# Fitting a minibinder to a greasy helical surface

How do you cover an oily patch of protein without stranding the charges around it? That was the problem posed by this site on a TetR family transcriptional regulator from a Rhodospirillaceae bacterium. Its helices presented leucine, isoleucine and alanine side chains, interspersed with lysines and arginines that needed water or a polar partner.

The target sequence: MAGKKKTNVDVIGAAMKLAGVQGWRDTTMADIAETAGLSLVELRNMYGSKTAILAGLIRQTDDIVLAGSGADMADEPVRDRLFDVIMRRLDALAPYRDGIAAVARDLTRDPGALACLAAGPGRRSLQWMLEAARIQPWGLAAPLQIKGLGLVYASVLRVWLTDEGEDLSKTMAALDKALGRVESILSTLRRGPRRFRRDDNDTAETTTE

The starting 64-residue minibinder: MFSDEDLAKFSEFELKLMIAVIDPDVDTDGMSKSELIEVIRREMRKNPEYQRPTSPLFFVLLFR

Predicted starting complex, target first:
Amino acid sequence: MAGKKKTNVDVIGAAMKLAGVQGWRDTTMADIAETAGLSLVELRNMYGSKTAILAGLIRQTDDIVLAGSGADMADEPVRDRLFDVIMRRLDALAPYRDGIAAVARDLTRDPGALACLAAGPGRRSLQWMLEAARIQPWGLAAPLQIKGLGLVYASVLRVWLTDEGEDLSKTMAALDKALGRVESILSTLRRGPRRFRRDDNDTAETTTE
Amino acid sequence: MFSDEDLAKFSEFELKLMIAVIDPDVDTDGMSKSELIEVIRREMRKNPEYQRPTSPLFFVLLFR
């Protein structure tokens, strides 16, 4: 039986703890390795950069959200499904809240890193959130679904980071309102542009979504 | 961070999505693009936080 080494290593936890204490810009890969009980070589074999560690947090969180989504979710209204998916995601992030706040603050000064995270891991995570909610892409409108969900999630995340209520009442209110408005706008896109005030043709154009 | 020229590059649907998040009480149905941009500018004046890179509006700029 080969020896088990470093099987309980928590690199993401170490990184988020350090971010909360000393800030993300000042957190080095060496600091993370030391805190996690790893050599730099061992850490590098798991994550090639600080940005890769953040992508790992996103991926870890996606796994938790997906595991909580059952097939019976499709029986609920889309707005309720998205509410549940987003709240489950925030619950999974709760242990890292201080670290995430520090990362968000420091990424304001690193737009290149922010763009890389958003365009790759962030976009993929938004796609998986739609899958977790059992929402089918709208073909050519799929990019707007991603942008709408990204706007909702980003705005609610900002509220969540400062919501001091144990019940997250500010977060839930913000989420519910944002979901209602974004869903209304996106449903207008599915019906097509209106050429006249209310008529039967607009009703007939709404067929499958 | 947000210039008028930056906002003009978004489509009407993208501008409506942005407003849905920053001022969800506004009914954007029927608004022209210039009216949508003015709503966003009004909210940015009231809440300077929306001009920071961590704002929801900055997130949409990353996908432009």
């Amino acid at each position: 039986m080969a020896g088990k080494k470093k099987t309980n290593v928590d690199v993401i936890g170490a990184a988020m703890k350090l971010a909360g204490v000393q800030g993300w810009r000042d957190t080095t890969m060496a600091d993370i390795a030391e805190t996690a009980g790893l050599s730099l070589v061992e850490l590098r074999n798991m994550y090639g950069s600080k940005t890769a560690i953040l992508a790992g947090l996103i991926r870890q969180t996606d796994d938790i959200v997906l595991a909580g989504s059952g097939a019976d979710m499709a029986d609920e209204p889309v707005r309720d499904r998205l509410f549940d998916v987003i709240m489950r995601r925030l619950d999974a992030l709760a242990p890292y809240r201080d670290g995430i706040a520090a990362v968000a603050r420091d990424l304001t000064r690193d737009p290149g890193a922010l763009a890389c995270l958003a365009a790759g891991p962030g976009r993929r995570s938004l796609q998986w959130m739609l899958e977790a909610a059992r929402i089918q892409p709208w073909g050519l409108a799929a990019p707007l679904q991603i942008k709408g969900l990204g706007l909702v999630y980003a705005s609610v995340l900002r509220v969540w980071l400062t919501d001091e209520g144990e019940d997250l009442s500010k977060t839930m209110a913000a989420l519910d309102k944002a979901l209602g408005r974004v869903e209304s706008i996106l449903s207008t896109l599915r019906r097509g542009p209106r050429r006249f005030r209310r008529d039967d043709n607009d009703t007939a154009e709404t067929t499958t979504e | 961070m947000f210039s008028d020229e930056d906002l003009a590059k978004f489509s009407e649907f993208e501008l409506k999505l942005m407003i849905a998040v920053i001022d969800p009480d506004v009914d954007t149905d029927g608004m022209s693009k210039s009216e949508l941009i003015e709503v966003i500018r009004r909210e940015m004046r009231k809440n300077p936080e929306y001009q920071r890179p961590t704002s929801p509006l900055f997130f949409v700029l990353l996908f432009r």

Every structure and binding effect here was computed rather than measured, and could be mistaken. Each mutant was compared with the parent, meaning the best design up to that point. Residues numbered up to 64 belong to the binder, and those above 100 to the target.

## Isoleucine in place of Pro56, histidine in place of Phe59

Pro56 lay against the target's Ala154, Ser155 and Arg158, and Phe59 against Ala118, Leu126 and Gly150. This mutant's predicted affinity rose above the parent's, so both replacements were kept. Both new side chains met Leu114, while the binder's Val60 reached Lys147 and Gly150. Removing proline may have let the helix settle differently, though neither replacement was tested alone.

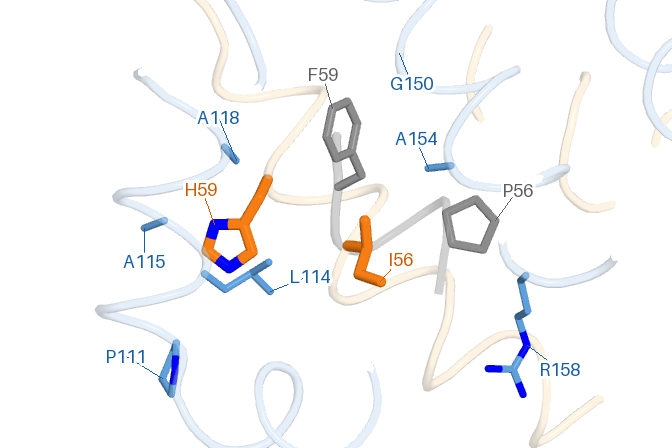
Isoleucine at 56 and histidine at 59 near Leu114, Ala115 and Ala154, with old side chains gray, new ones orange and target residues blue. Dashes in these pictures mark polar contacts in a single prediction; the text counts only contacts that most of the models share.

## Isoleucine in place of Leu57, alanine in place of Arg64

Leu57 touched the target's Leu151, and Arg64 made a backbone hydrogen bond with Arg123. Predicted affinity went down. Ile57 still met Leu151, but Ala64 only grazed the target, and neighboring Phe63 lost Arg123 and Leu126. A loosened tail was one plausible cause.

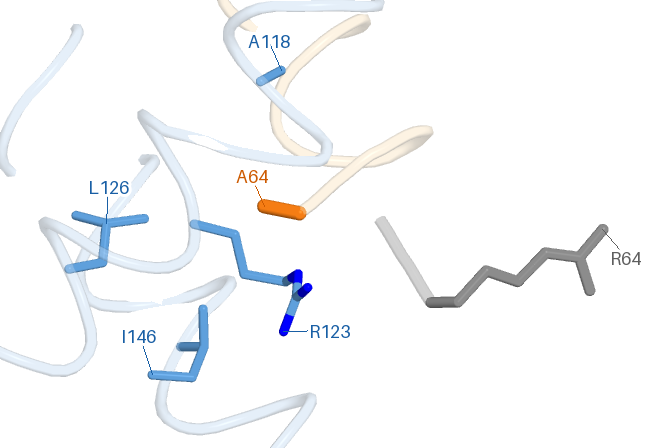
Alanine in place of Arg64 near Arg123 and Leu126, with the old binder laid onto the new pose.

## Isoleucine in place of Val60

Val60 sat against the target's Lys147, Gly150 and Leu151. Versus the parent, this mutant was predicted to bind better, and it was carried forward. Ile60 kept the same partners. Glycine leaves a hollow on a helix, and the extra carbon probably filled the space by Gly150 more snugly.

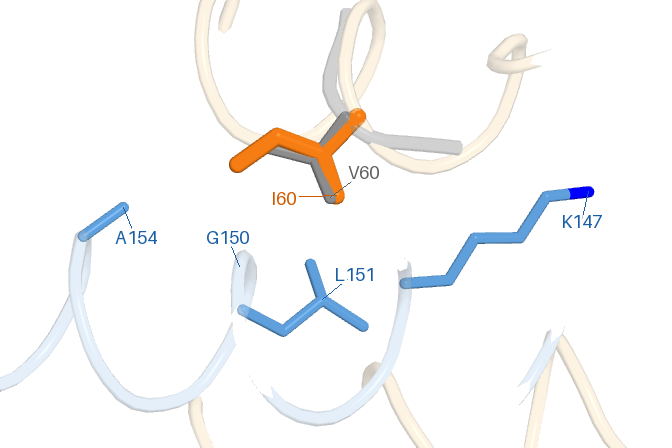
Isoleucine in place of Val60 beside Lys147, Gly150 and Leu151.

## Methionine in place of Lys16, leucine in place of Met18

Lys16 rested on the target's Ile185, while Met18 just brushed Leu151. The modelled result was an improvement in binding, and the pair joined the parent. The contacts stayed the same. Uncharged methionine may have suited the oily Ile185 better than lysine did, but Leu18 could also have contributed.

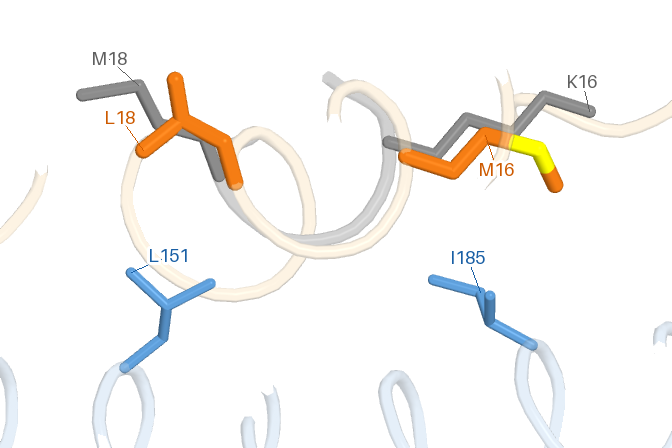
Methionine at 16 and leucine at 18, with Ile185 and Leu151.

## Alanine in place of Leu18, leucine in place of Arg52

Leu18 and Arg52 made only glancing contact, with the target's Leu151 and Thr108 respectively. Together the replacements sharply decreased predicted affinity. Ala18 still skimmed Leu151 and Leu52 settled onto Thr108, but the binder's Glu49 lost its salt bridge to Arg158. That loss may have mattered, as may the removal of bulk at 18.

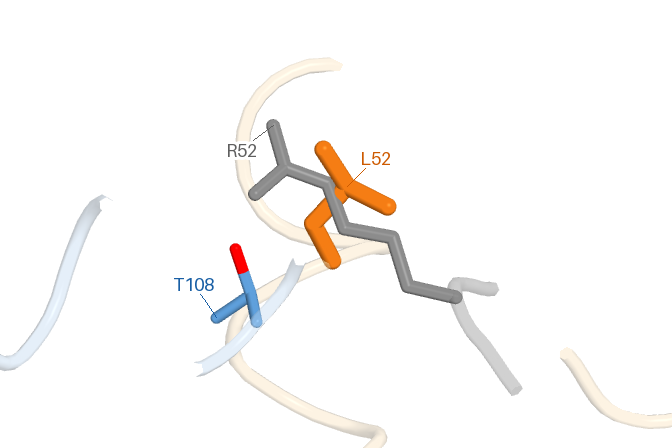
Leucine in place of Arg52 beside Thr108.

## Isoleucine in place of Ser55

Ser55 had no lasting contact with the target. The mutant showed greatly reduced binding in the prediction. Ile55 found no partner either, yet the binder shifted, breaking the bridge from Glu49 to Arg158 and a hydrogen bond from Thr54 to Thr108. Perhaps the bulky, branched side chain disturbed the binder's own helix.

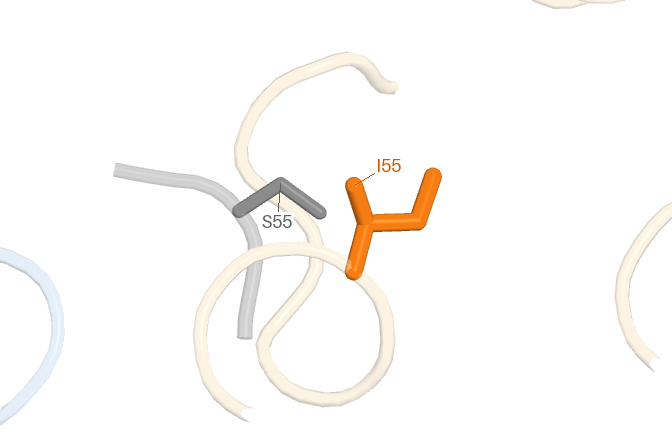
Isoleucine in place of Ser55, with the old binder laid onto the new pose and no target residue close enough to draw.

## Lysine in place of Ala20, alanine in place of Val26, serine in place of Asp29, aspartate in place of Glu49

Ala20 touched the target's Arg181, and Val26 made a backbone hydrogen bond with it. Asp29 had no regular partner, while Glu49 paired with Arg158. This mutant's predicted affinity sank far below the parent's, and it could not be placed reliably on the target. Lysine might have repelled Arg181, and the shorter aspartate might have fallen short of Arg158.

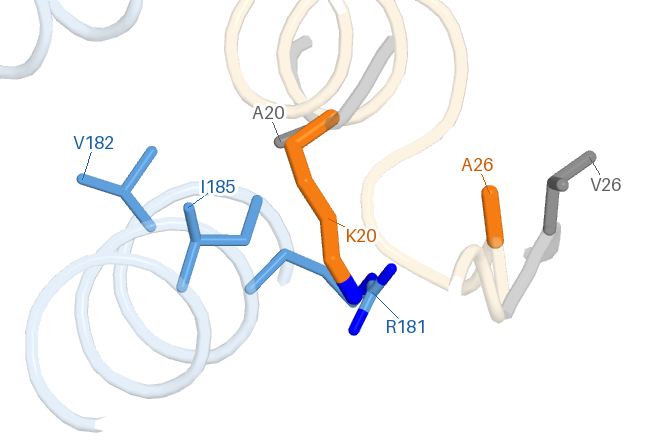
Lysine at 20 and alanine at 26 near Arg181 and Ile185, with the mutant laid onto the earlier design's pose.

## Valine in place of Phe13, valine in place of Leu17

Phe13 covered the target's Leu144, Ile185, Thr188 and Leu189. Leu17 nestled among Leu144, Gly148, Val182, Ile185 and Leu186. Predicted affinity fell. Val13 retained Leu144 and Leu189, but Val17 traded its whole cluster for Leu151. Valine was probably too short to fill that hydrophobic pocket.

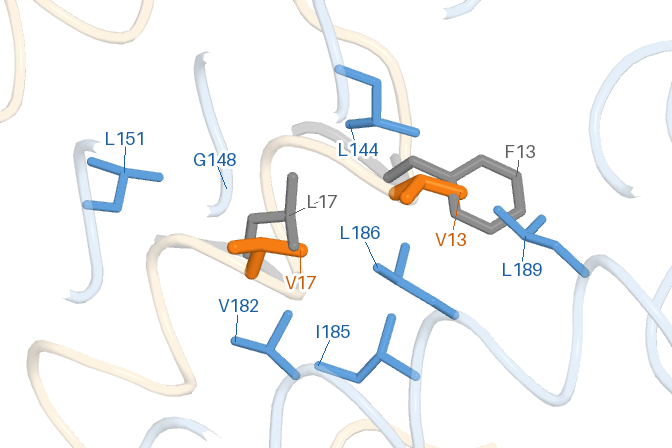
Valines at 13 and 17 facing Leu144, Leu151, Ile185 and Leu189.

## Aspartate in place of Glu14, aspartate in place of Leu18, glutamine in place of Glu49, proline in place of Phe63

Glu14 and Glu49 formed salt bridges with the target's Lys147 and Arg158, and Leu18 grazed Leu151. Phe63 lay among Ala118, Arg123, Leu126, Ile146 and Lys147, with a backbone hydrogen bond to that lysine. Versus the parent, the mutant was predicted to bind much worse, and no trustworthy pose emerged. Any replacement could have been responsible: one acid was shortened, another neutralized, a charge added beside leucine, and the tail stiffened.

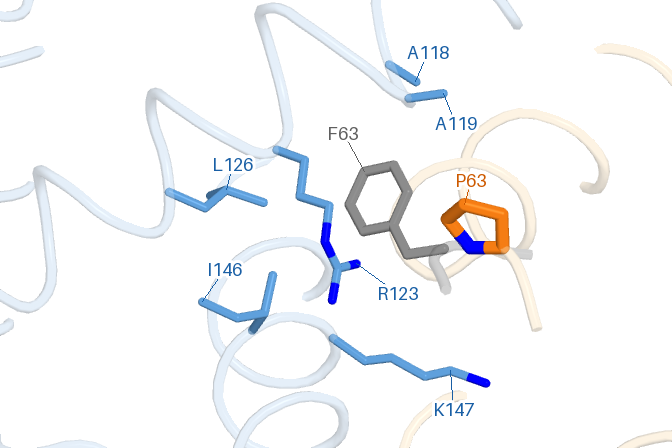
Proline in place of Phe63 near Ala118, Arg123, Leu126 and Ile146.

## Isoleucine in place of Phe13, alanine in place of Gln51, leucine in place of Pro53, glycine in place of Leu57

Phe13 still covered the target's patch around Leu144 and Leu189, and Leu57 touched Leu151. Gln51 and Pro53 had no persistent partners. The computed result was a gain in binding, and this mutant became the parent.

Leu53 now reached Ala154, Ser155 and Arg158, Gly57 hardly touched Leu151, and Ala51 stayed clear. The new packing at 53 was a plausible source of the gain, though it was not isolated. Ile13 held the same partners as valine had, hinting that the earlier loss came from position 17.

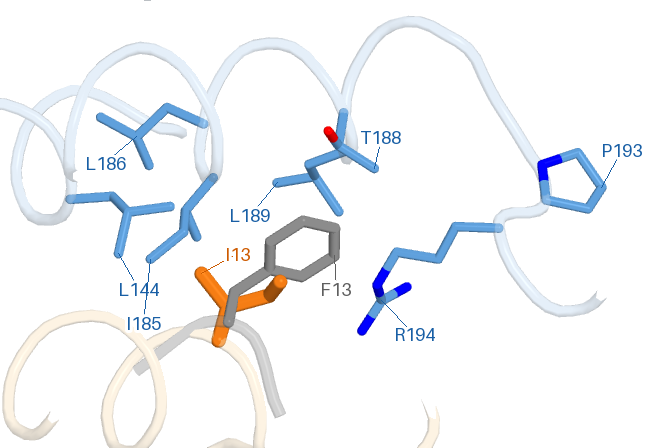
Isoleucine in place of Phe13 near Leu144, Ile185 and Leu189.

## Glutamine in place of Leu61

Leu61 leaned on the target's Lys147 and made a backbone hydrogen bond with it. The replacement greatly decreased the binder's predicted affinity. Gln61 still touched the lysine, but the bond vanished and Phe63 lost its packing against Leu126, Ile146 and Lys147. Leucine had probably helped hold the tail in position.

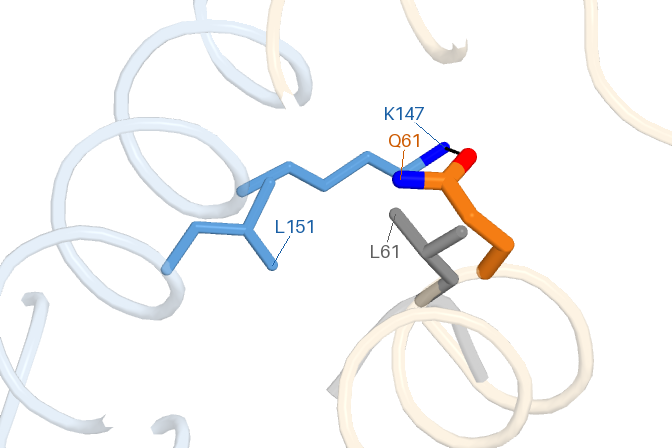
Glutamine in place of Leu61 beside Lys147 and Leu151.

## Leucine in place of Ile22, glutamine in place of Glu43

Neither original residue made steady contact with the target. The mutant showed reduced binding in the model. The new residues also stayed clear, although Pro24 stopped packing against Arg181. The contacts offered little explanation.

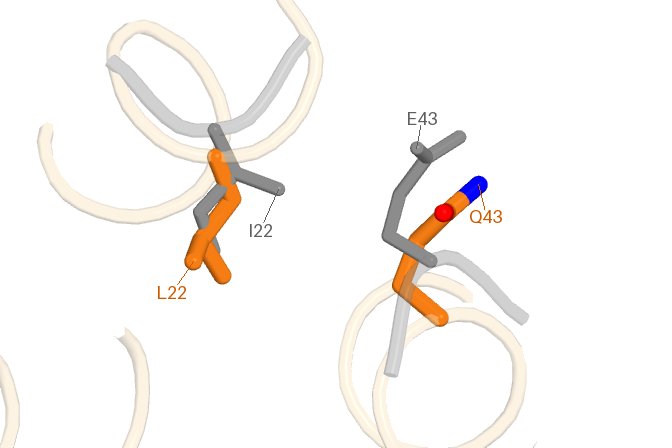
Leucine at 22 and glutamine at 43, with no target residue close enough to draw.

## Methionine in place of Phe63

Phe63 occupied the target's pocket between Ala118, Arg123, Leu126, Ile146 and Lys147. This mutant's predicted affinity stayed about level with the parent's, and phenylalanine was retained. Met63 kept every partner and the backbone hydrogen bond, suggesting that the pocket accepted hydrophobic bulk without needing a ring.

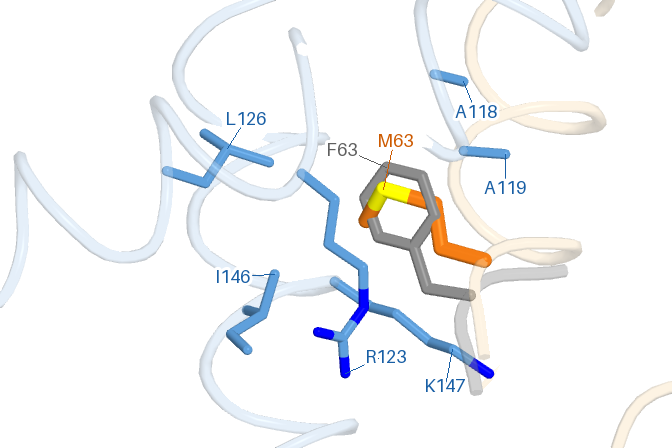
Methionine in place of Phe63 among Ala118, Arg123, Leu126 and Ile146.

## Isoleucine in place of Val26, glutamate in place of Arg52

Val26 now had no stable target contact, while Arg52 lay on Thr108. Predicted affinity stayed about the same, so the parent stood. Ile26 grazed Arg181, and Glu52 still met Thr108. The sign of the charge at 52 seemed to matter little.

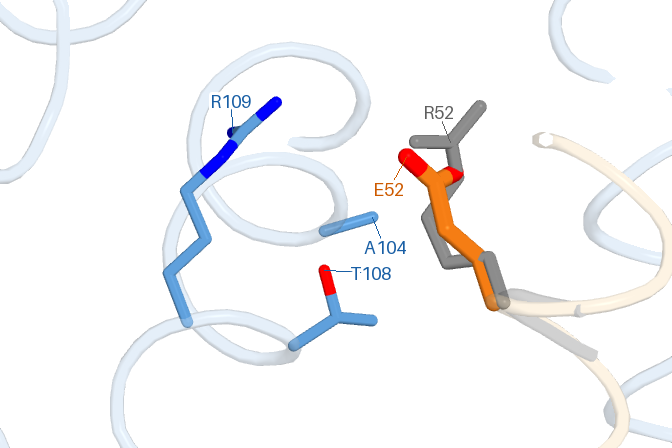
Glutamate in place of Arg52 near Ala104, Thr108 and Arg109.

## Tyrosine in place of Leu17, glutamine in place of Asp29, glutamine in place of Tyr50, histidine in place of Leu53

Leu17 filled the target's pocket around Val182 and Leu186, and Leu53 covered Ala154, Ser155 and Arg158. Asp29 and Tyr50 had no lasting partners. Versus the parent, the mutant was predicted to bind far worse. Gln50 gained a hydrogen bond to Arg158 and Gln29 stayed clear, but Tyr17 lost Leu186 and His53 lost Ala154. More polar rings may have fitted poorly where leucines had sat.

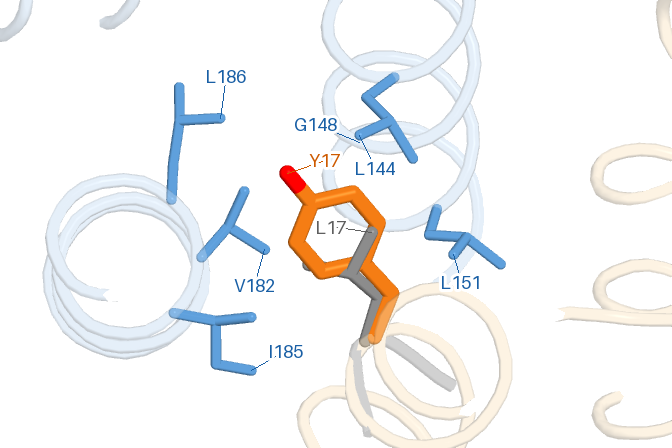
Tyrosine in place of Leu17 among Leu144, Leu151, Val182 and Leu186.

## The design and its lessons

The best design overall was the mutant that introduced Ile13, Ala51, Leu53 and Gly57, having inherited Met16, Leu18, Ile56, His59 and Ile60. It was predicted to bind far better than the starting design, with a confidently modelled interface.

Its sequence: MFSDEDLAKFSEIELMLLIAVIDPDVDTDGMSKSELIEVIRREMRKNPEYARLTSIGFHILLFR

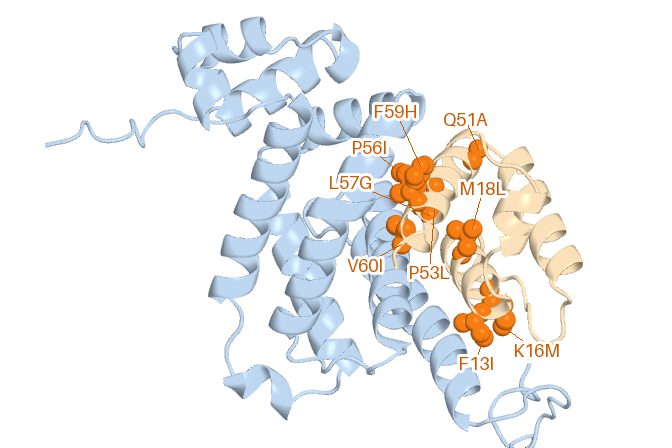
The whole final complex, with the target pale blue, the binder pale orange and side chains that differ from the start as orange spheres.

What did this target want? The predictions favored well-fitted aliphatic side chains along two binder helices. On one, Ile13, Met16 and Leu17 covered the target's patch around Leu144, Ile185 and Leu189. On the other, Leu53 lay by Ala154 and Ile60 by Gly150, with isoleucine's advantage over valine at 60 shown on its own. At the tail, they favored leucine at 61 and either phenylalanine or methionine at 63, preserving backbone hydrogen bonds to Lys147. Around this core, Glu14, Asp25 and Glu49 paired with the target's Lys147, Lys177 and Arg158.

The predictions argued directly against isoleucine at 55 and glutamine at 61. On the weaker evidence of combined replacements, they also favored keeping leucine at 17, retaining Arg64, and avoiding shorter or neutral substitutes for the bridging glutamates.